# Designing a minibinder against endolysin

The target is an endolysin, with this sequence: MLSNKIKAALAGSSLLGASLFAVIESNEGLSLTAYKDSAGVPTICYGETKGVKMGQKATLSQCQAMLIQSAGEHAKALDGLPMHLTDVQLLGAIDLTYNIGVSGFKNSTVKRKLMQGDNKGAAQAVLAWRYITVKGKKYDCSVKANKVCYGLWKRRVWESQAIGNEFKSMQAAVAAMPK

The binder starts as: MTALEELRAAGYDPELTDSEREIFEAVAADPENPGARRALIFVLLSLHKQSTDPRVRAAMERLIEKYRRGL

The predicted pose of the binder on its target:
Amino acid sequence: MLSNKIKAALAGSSLLGASLFAVIESNEGLSLTAYKDSAGVPTICYGETKGVKMGQKATLSQCQAMLIQSAGEHAKALDGLPMHLTDVQLLGAIDLTYNIGVSGFKNSTVKRKLMQGDNKGAAQAVLAWRYITVKGKKYDCSVKANKVCYGLWKRRVWESQAIGNEFKSMQAAVAAMPK
Amino acid sequence: MTALEELRAAGYDPELTDSEREIFEAVAADPENPGARRALIFVLLSLHKQSTDPRVRAAMERLIEKYRRGL
């Protein structure tokens, strides 16, 4: 299962593990001290909230152990996909899963297209995830003037490129990640 | 001075795998790239876990802090 591959990669020092870490850290950041997220939820390390209390501290080693566990839970969204998915495609799929949620990815056209071996169709389907609603108004984040969420669109483009196998290497994919 | 040179100066002796070397080299080539920095931090965390020499561990901790700054 792909979730087991992802957990194993993060437990070692492979290029896949380093690249997955770079993706997750770019989404979640790292904090060794508990803080409140935008919804007021106590959060630590790479976005862990389960059982976290304000005032809690963690070592880098403890955060790495939590990362492996939480990454494994997110990666369950990818289970059932072909094992021959490239490592670059895995980066894109994981990034999208962190952004739209496990349930969102499981039920997505993106996952369905990947299961069918339709990489181009999957890449195109990523771009549909470009809308947000703020105070009852729907914004198309692909419109640059919509500064409230244009960053989301840049992320979708990167994920689309990764899922479509458009990057020449893992390092090229990681280097091209938005902010 | 590259991150690998700093580790060697602190006494880190083991040979790097091809993957680890590629990651160190990517930061050496583009030190300000956030993705490359994050990949290097991961390798440093993994090597730190395996290392017992206090001087080497301290160098790894210093490098993790250096490359995490501004992310």
């Amino acid at each position: 299962m792909l979730s087991n591959k992802i957990k194993a990669a993060l437990a070692g020092s492979s290029l896949l593990g380093a690249s997955l870490f770079a993706v997750i850290e770019s989404n979640e950041g790292l904090s060794l001290t508990a803080y409140k997220d935008s919804a007021g939820v106590p959060t630590i390390c790479y976005g862990e909230t389960k059982g976290v209390k304000m005032g809690q501290k963690a070592t880098l080693s403890q955060c790495q152990a939590m990362l492996i566990q939480s990454a494994g839970e997110h990666a369950k969204a990818l289970d059932g996909l072909p094992m021959h998915l490239t490592d670059v495609q895995l980066l894109g799929a994981i990034d999208l899963t962190y952004n739209i949620g496990v349930s969102g990815f499981k039920n997505s056209t993106v996952k369905r297209k990947l299961m069918q071996g339709d990489n181009k169709g999957a890449a195109q389907a990523v771009l549909a995830w470009r809308y947000i609603t703020v105070k009852g108004k729907k914004y198309d984040c692909s419109v640059k003037a919509n500064k409230v969420c244009y960053g989301l669109w840049k992320r979708r483009v990167w994920e689309s490129q990764a899922i479509g196998n458009e990057f020449k290497s893992m390092q090229a994919a990681v280097a091209a990640m938005p902010k | 001075m590259t991150a690998l040179e700093e580790l060697r100066a602190a006494g880190y002796d083991p040979e790097l795998t091809d993957s680890e070397r590629e990651i160190f080299e990517a930061v050496a080539a583009d030190p300000e790239n956030p993705g490359a920095r994050r990949a290097l931090i991961f390798v440093l965390l993994s090597l730190h876990k395996q290392s017992t020499d206090p001087r080497v561990r301290a160098a790894m901790e210093r490098l993790i802090e250096k490359y995490r700054r501004g992310l």

Every structure and outcome here is computed, and none comes from a binding experiment.

## R38Q

R38, on the binder's third helix, lies against target F21, A22, E25 and S26 and forms a salt bridge with E25. Can a neutral glutamine take its place?

Predicted binding is far weaker, and the model cannot place the binder reliably. Glutamine is shorter and uncharged, so losing the salt bridge is a likely cause. The starting sequence remains the baseline, the best design so far.

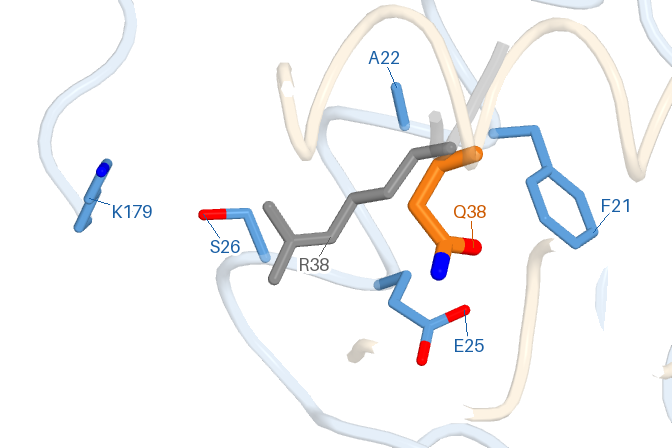
R38Q beside target F21, A22, E25 and S26, with the old side chain gray, the new one orange and target residues blue. Throughout, dashed lines are the polar contacts of just the one model drawn; the text follows the consensus of the predictions, so the two can differ.

## L71Y

The binder's last residue, L71, only grazes target E25. What happens with a larger, aromatic tyrosine there?

The design is much less likely to bind, by the model, and is set aside. No dependable binding position emerges, and leucine's slight contact does not explain so large an effect.

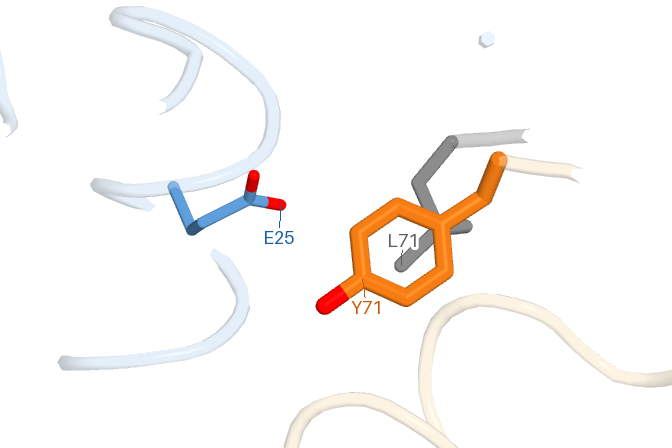
L71Y near target E25.

## N33Q

Binder loop residue N33 rests on target A175 and hydrogen bonds to its backbone. Does it matter if the same amide reaches one carbon farther?

The change is predicted to be helpful, and N33Q enters the baseline. Q33 keeps both interactions with A175. Elsewhere, binder S19 gains a hydrogen bond to the backbone of target L15, binder K49 gains one to target Q64, and binder V43 replaces F42 against target S13. The extra length may let the whole binder settle a little differently.

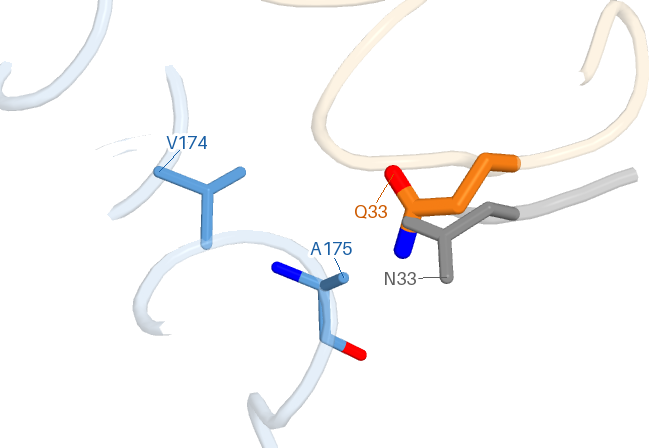
N33Q with target V174 and A175.

## R68A

In this baseline, R68 on the binder's fourth helix forms a salt bridge with target E25 and touches target L60. With R38 also pairing with E25, can R68 be trimmed to alanine?

The result is expected to be a far weaker binder, with no reliable placement on the target. Alanine has neither charge nor reach, which suggests that this salt bridge matters too.

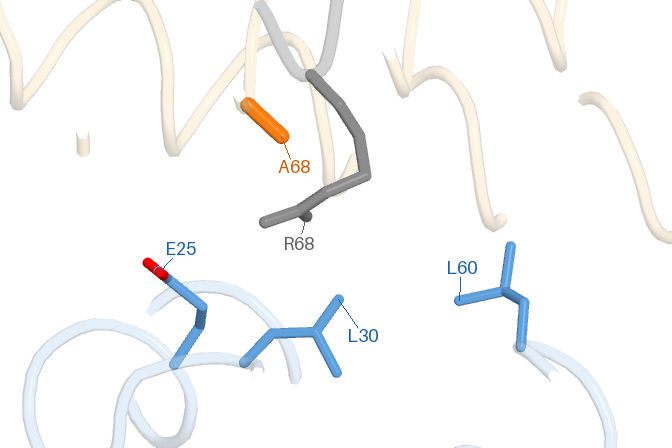
R68A with target E25, L30 and L60.

## V43Y

V43, on the binder's third helix, sits against target S13. How does a tyrosine fare in that spot?

Predicted binding is much weaker. Y43 still meets S13, and binder S46 gains a hydrogen bond to target Q64. However, binder S19 loses its contact with target S14 and its hydrogen bond to L15, while binder E20 loses its bond to S13. The ring probably crowds the second helix away from this stretch of the target.

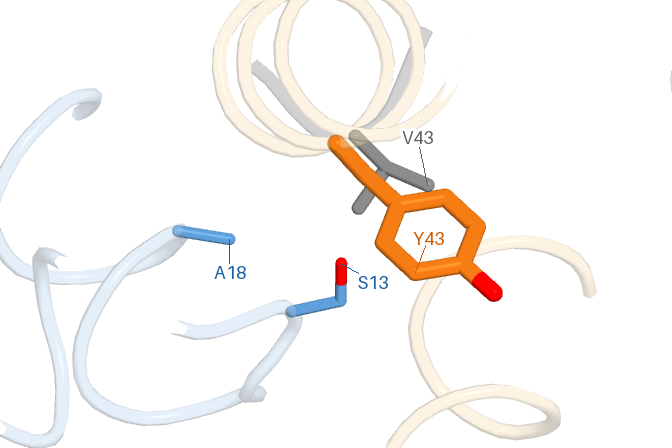
V43Y beside target S13 and A18.

## R68F

Binder R68 offers a charge to target E25 and a long side chain to target L60. Would phenylalanine, large but nonpolar, serve here?

By the model, this design is far less likely to bind, and its position on the target is uncertain. Bulk alone apparently cannot replace an arginine facing an acidic residue.

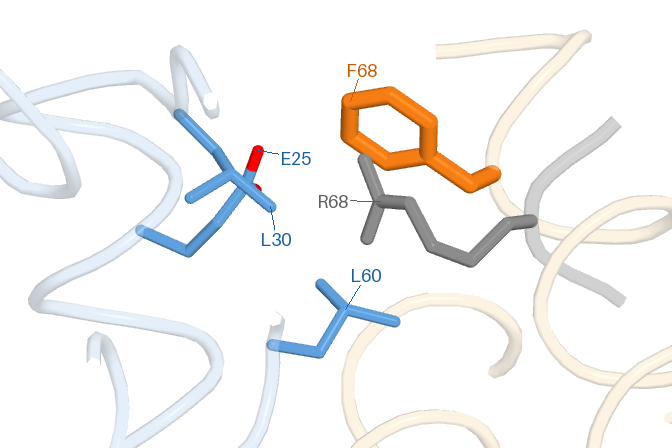
R68F near target E25, L30 and L60.

## A29R+S46I

A29, on the binder's second helix, has no lasting contact with the target. S46, on the third, hydrogen bonds to the backbone of target G12. What follows when they become arginine and isoleucine?

Together they are predicted to be very harmful. R29 finds no steady partner, and I46 lies against target G12 and S13 with no hydroxyl to offer. Binder K49 also loses its hydrogen bond to target Q64, and binder R68 its salt bridge to E25. These polar losses may explain the result, but neither change can be blamed separately.

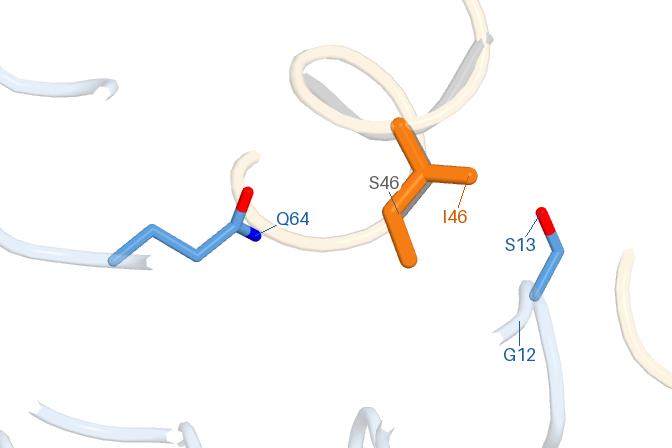
S46I with target G12, S13 and Q64.

## L45F

L45, on the binder's third helix, nestles against target L60, S61 and Q64. Does this patch suit a larger hydrophobic side chain?

The design is expected to be a much weaker binder. F45 touches the same residues, and binder R38 picks up target F21. But binder S19 loses its hydrogen bond to target L15, and binder I23 and F42 part from target A18 and Q64, respectively. The rigid ring may tilt the binder.

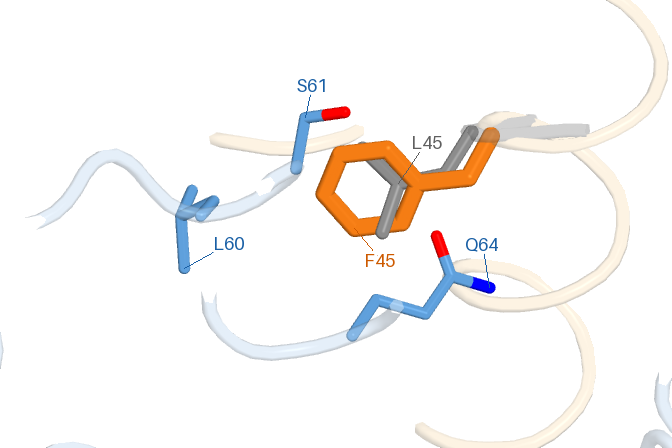
L45F against target L60, S61 and Q64.

## G35K

G35, early in the binder's third helix, just brushes target A22 and V174. What does a long, charged lysine do here?

It makes binding far less likely, by the model, and leaves no trustworthy picture of the complex. There may be little room for a side chain, though glycine's faint contacts cannot establish that.

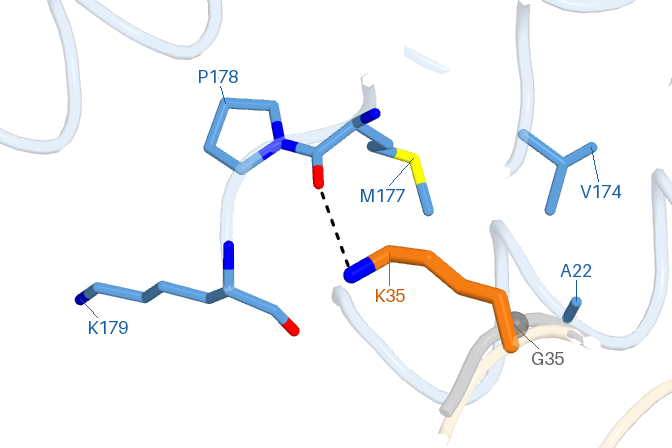
G35K near target A22, V174, M177, P178 and K179.

## E22R+F42Q

E22, on the binder's second helix, touches target L15. F42, on the third, sits among target L10, G12, G17, A18, F21 and Q64, and its backbone hydrogen bonds to Q64. How does a charge reversal at 22 combine with a polar amide at 42?

Predicted binding is far weaker, and the model settles on no convincing arrangement. Removing a ring from a largely nonpolar hollow is a plausible cause, although the charge reversal could also contribute.

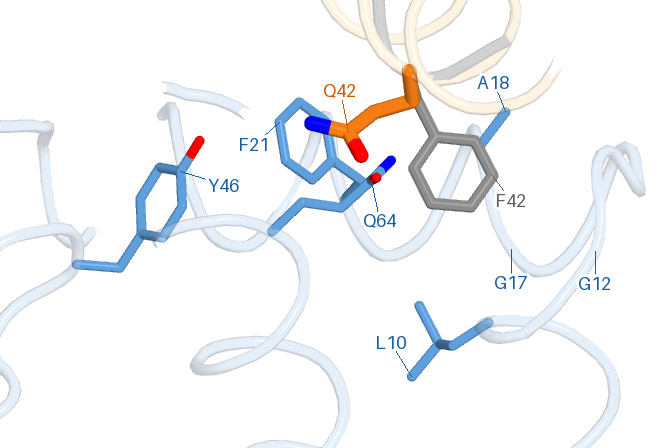
F42Q, overlaid on the baseline's pose, with target L10, G12, G17, A18, F21 and Q64.

## R38Y

In the baseline, binder R38 runs along target A22, E25 and S26, pairing its charge with E25. Can tyrosine, with a broad ring and a hydrogen-bonding hydroxyl, do that job?

The change is predicted to be very harmful. The binder has no well-defined position, perhaps because a neutral hydroxyl is a poor substitute for arginine beside E25.

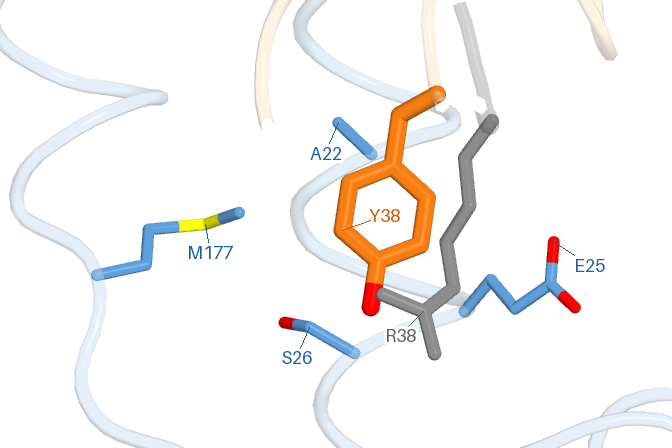
R38Y with target A22, E25, S26 and M177.

## R38F

The target surface under binder R38 includes nonpolar A22 as well as E25 and S26, with F21 nearby. What about a purely hydrophobic ring?

This design is expected to be a far weaker binder, and it cannot be placed with confidence. Whatever packing phenylalanine offers seems unable to repay the lost interaction with E25.

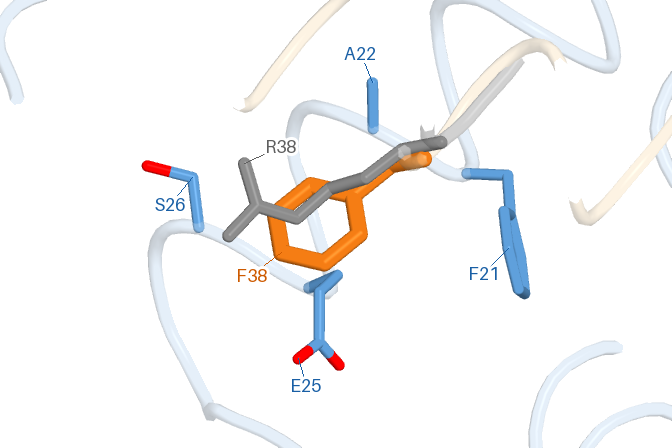
R38F beside target F21, A22, E25 and S26.

## E20Q

E20, on the binder's second helix, touches target S13 and hydrogen bonds to it. Does it matter if the shape stays and the charge goes?

Predicted binding is much weaker. Q20 keeps both interactions with S13, and the only loss is the hydrogen bond from binder K49 to target Q64. The charge may matter, but the local contacts do not explain the drop.

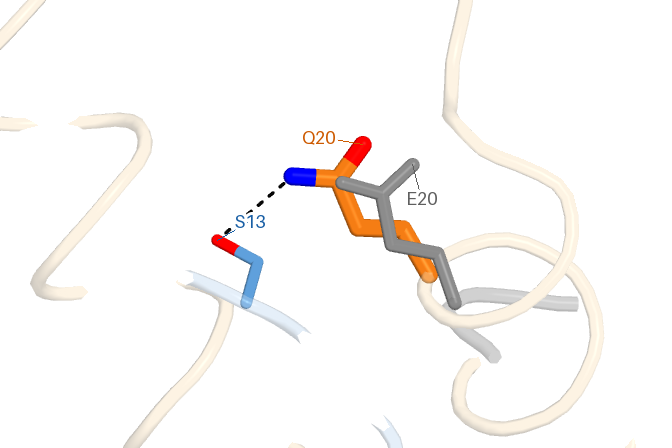
E20Q next to target S13.

## R68Y

Binder R68 spans target E25, through its salt bridge, and target L60. Can a ring with a polar tip stand in for it?

The design is much less likely to bind, by the model. Y68 lies against target E25 and L30 and hydrogen bonds to the L30 backbone, while binder I41 and F42 gain target F21 and S13, respectively. Gone are the salt bridge, binder S19's hydrogen bond to target L15, and the contacts of binder I23 with A18 and F42 with Q64. The new interactions apparently cannot make up for these losses.

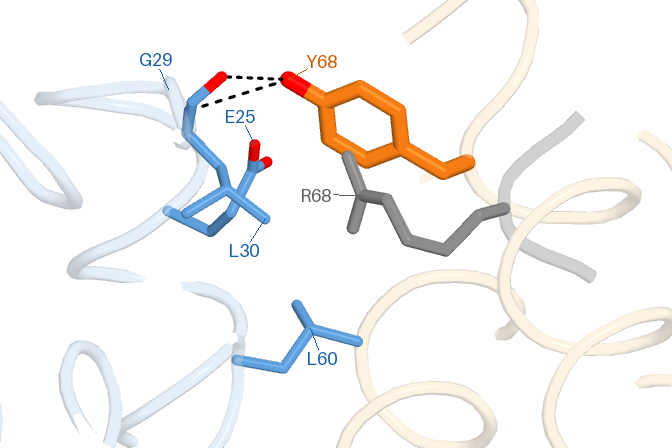
R68Y with target E25, G29, L30 and L60.

## R38K

Lysine keeps the positive charge that binder R38 presents to target E25 as it lies along A22 and S26. Is charge enough?

Even this change is predicted to be very harmful, and no reliable complex results. The site probably depends on arginine's longer reach or its flat guanidinium group, which can engage both oxygens of a carboxylate.

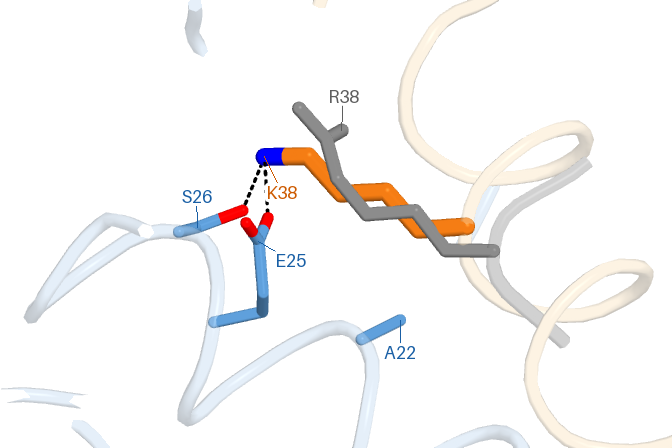
R38K near target A22, E25 and S26.

## Y12F+A39Q

Binder loop residue Y12 makes no consistent contact with the target, while A39 on the third helix touches target A18. What comes of removing the hydroxyl from one and giving the other a long amide side chain?

Predicted binding is stronger, and both changes join N33Q in the baseline. F12 still has no steady partner. Q39 keeps target A18, reaches target V174 and hydrogen bonds to target S19 and Q171. Binder R38 gains target F21, while binder I23 loses A18. Glutamine's bridging of two helical stretches of the target is a plausible reason, but neither change is tried alone, so the credit belongs to the pair.

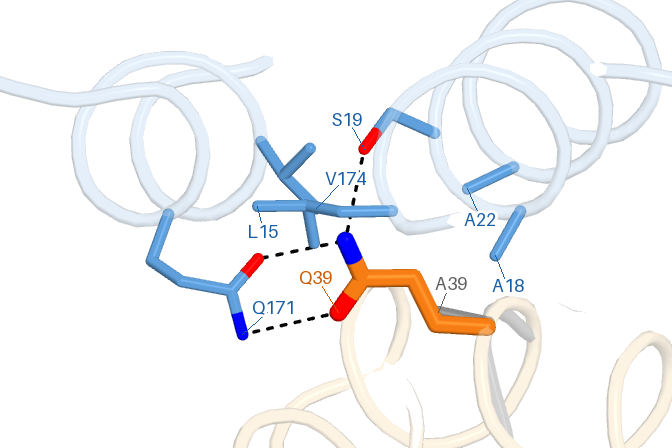
A39Q among target L15, A18, S19, A22, Q171 and V174.

## S19V

The binder's own S19, on its second helix, touches target S14 and L15 and hydrogen bonds to the L15 backbone. What if it becomes a nonpolar valine?

The change is predicted to be harmless, with no clear gain, so the baseline keeps serine. V19 touches only L15. Binder E20, E22 and I23 lose their packing against target S13, Q171 and L15, respectively, while binder L45 gains target F21. Nonpolar contact may roughly offset what is lost.

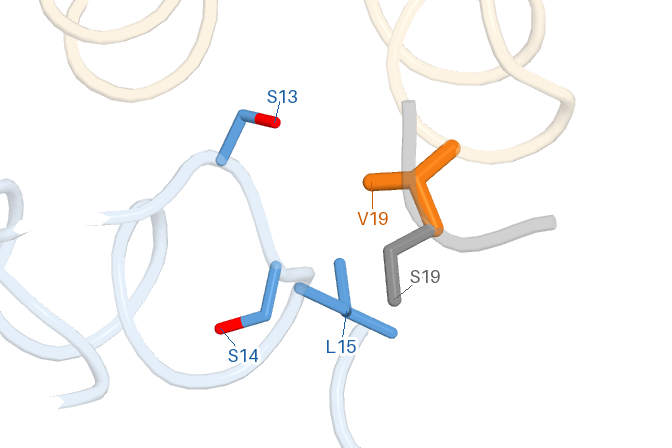
S19V beside target S13, S14 and L15.

## F42R

Binder F42 is now surrounded by target L10, G12, S13, G17, A18, F21 and Q64. Can arginine, with its long stem and charged tip, make use of this hollow?

The design is expected to be a weaker binder and is not kept. R42 hydrogen bonds to target Q64 and the G12 backbone and still lies against A18 and F21. It gives up L10, S13 and G17, however, and binder R38 loses target F21. An aromatic ring probably fills this space better.

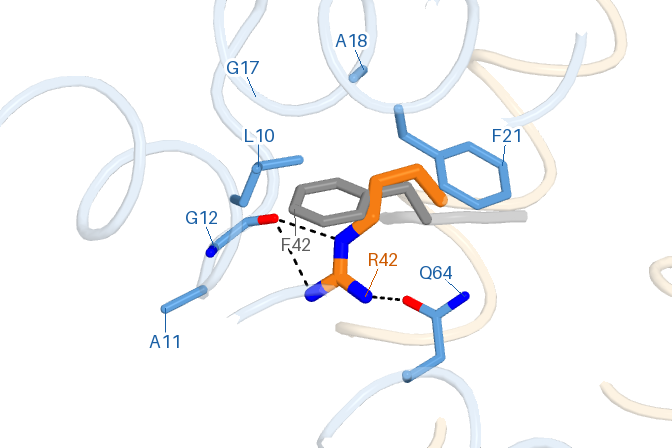
R42 replacing F42 among target L10, G12, G17, A18, F21 and Q64.

## Y12F+N33Q+A39Q

The best design overall carries Y12F+N33Q+A39Q. Its predicted binding is far stronger than that of the starting sequence, and its interface is modelled with confidence.

Its sequence is: MTALEELRAAGFDPELTDSEREIFEAVAADPEQPGARRQLIFVLLSLHKQSTDPRVRAAMERLIEKYRRGL

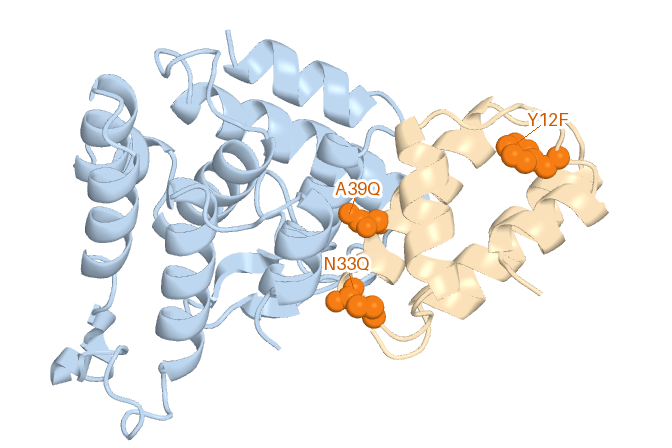
The whole final complex, with the target pale blue, the binder pale orange and the side chains of Y12F+N33Q+A39Q as orange spheres.

What, then, does this target want from a binder? The predictions favor an interface built on the binder's third helix, with aromatic F42 in the hollow around target L10, A18 and F21, and leucine at 45 against target L60. They favor arginine at both 38 and 68, near target E25. Every replacement tried at either position is predicted to be very harmful, including lysine at 38.

They also favor glutamine at binder position 33, against target A175, and at 39, where it reaches target S19 and Q171, though Q39 is tested only alongside F12. On the second helix, glutamate is preferred at 20, facing target S13, while 19 accepts serine or valine.

The predictions argue against the larger side chains tried at binder positions 35, 43, 45 and 71, against arginine at 42, and against the pairs A29R+S46I and E22R+F42Q. A new hydrogen bond is no guarantee of progress, since several designs gain one while giving up contacts elsewhere and are predicted to bind more weakly.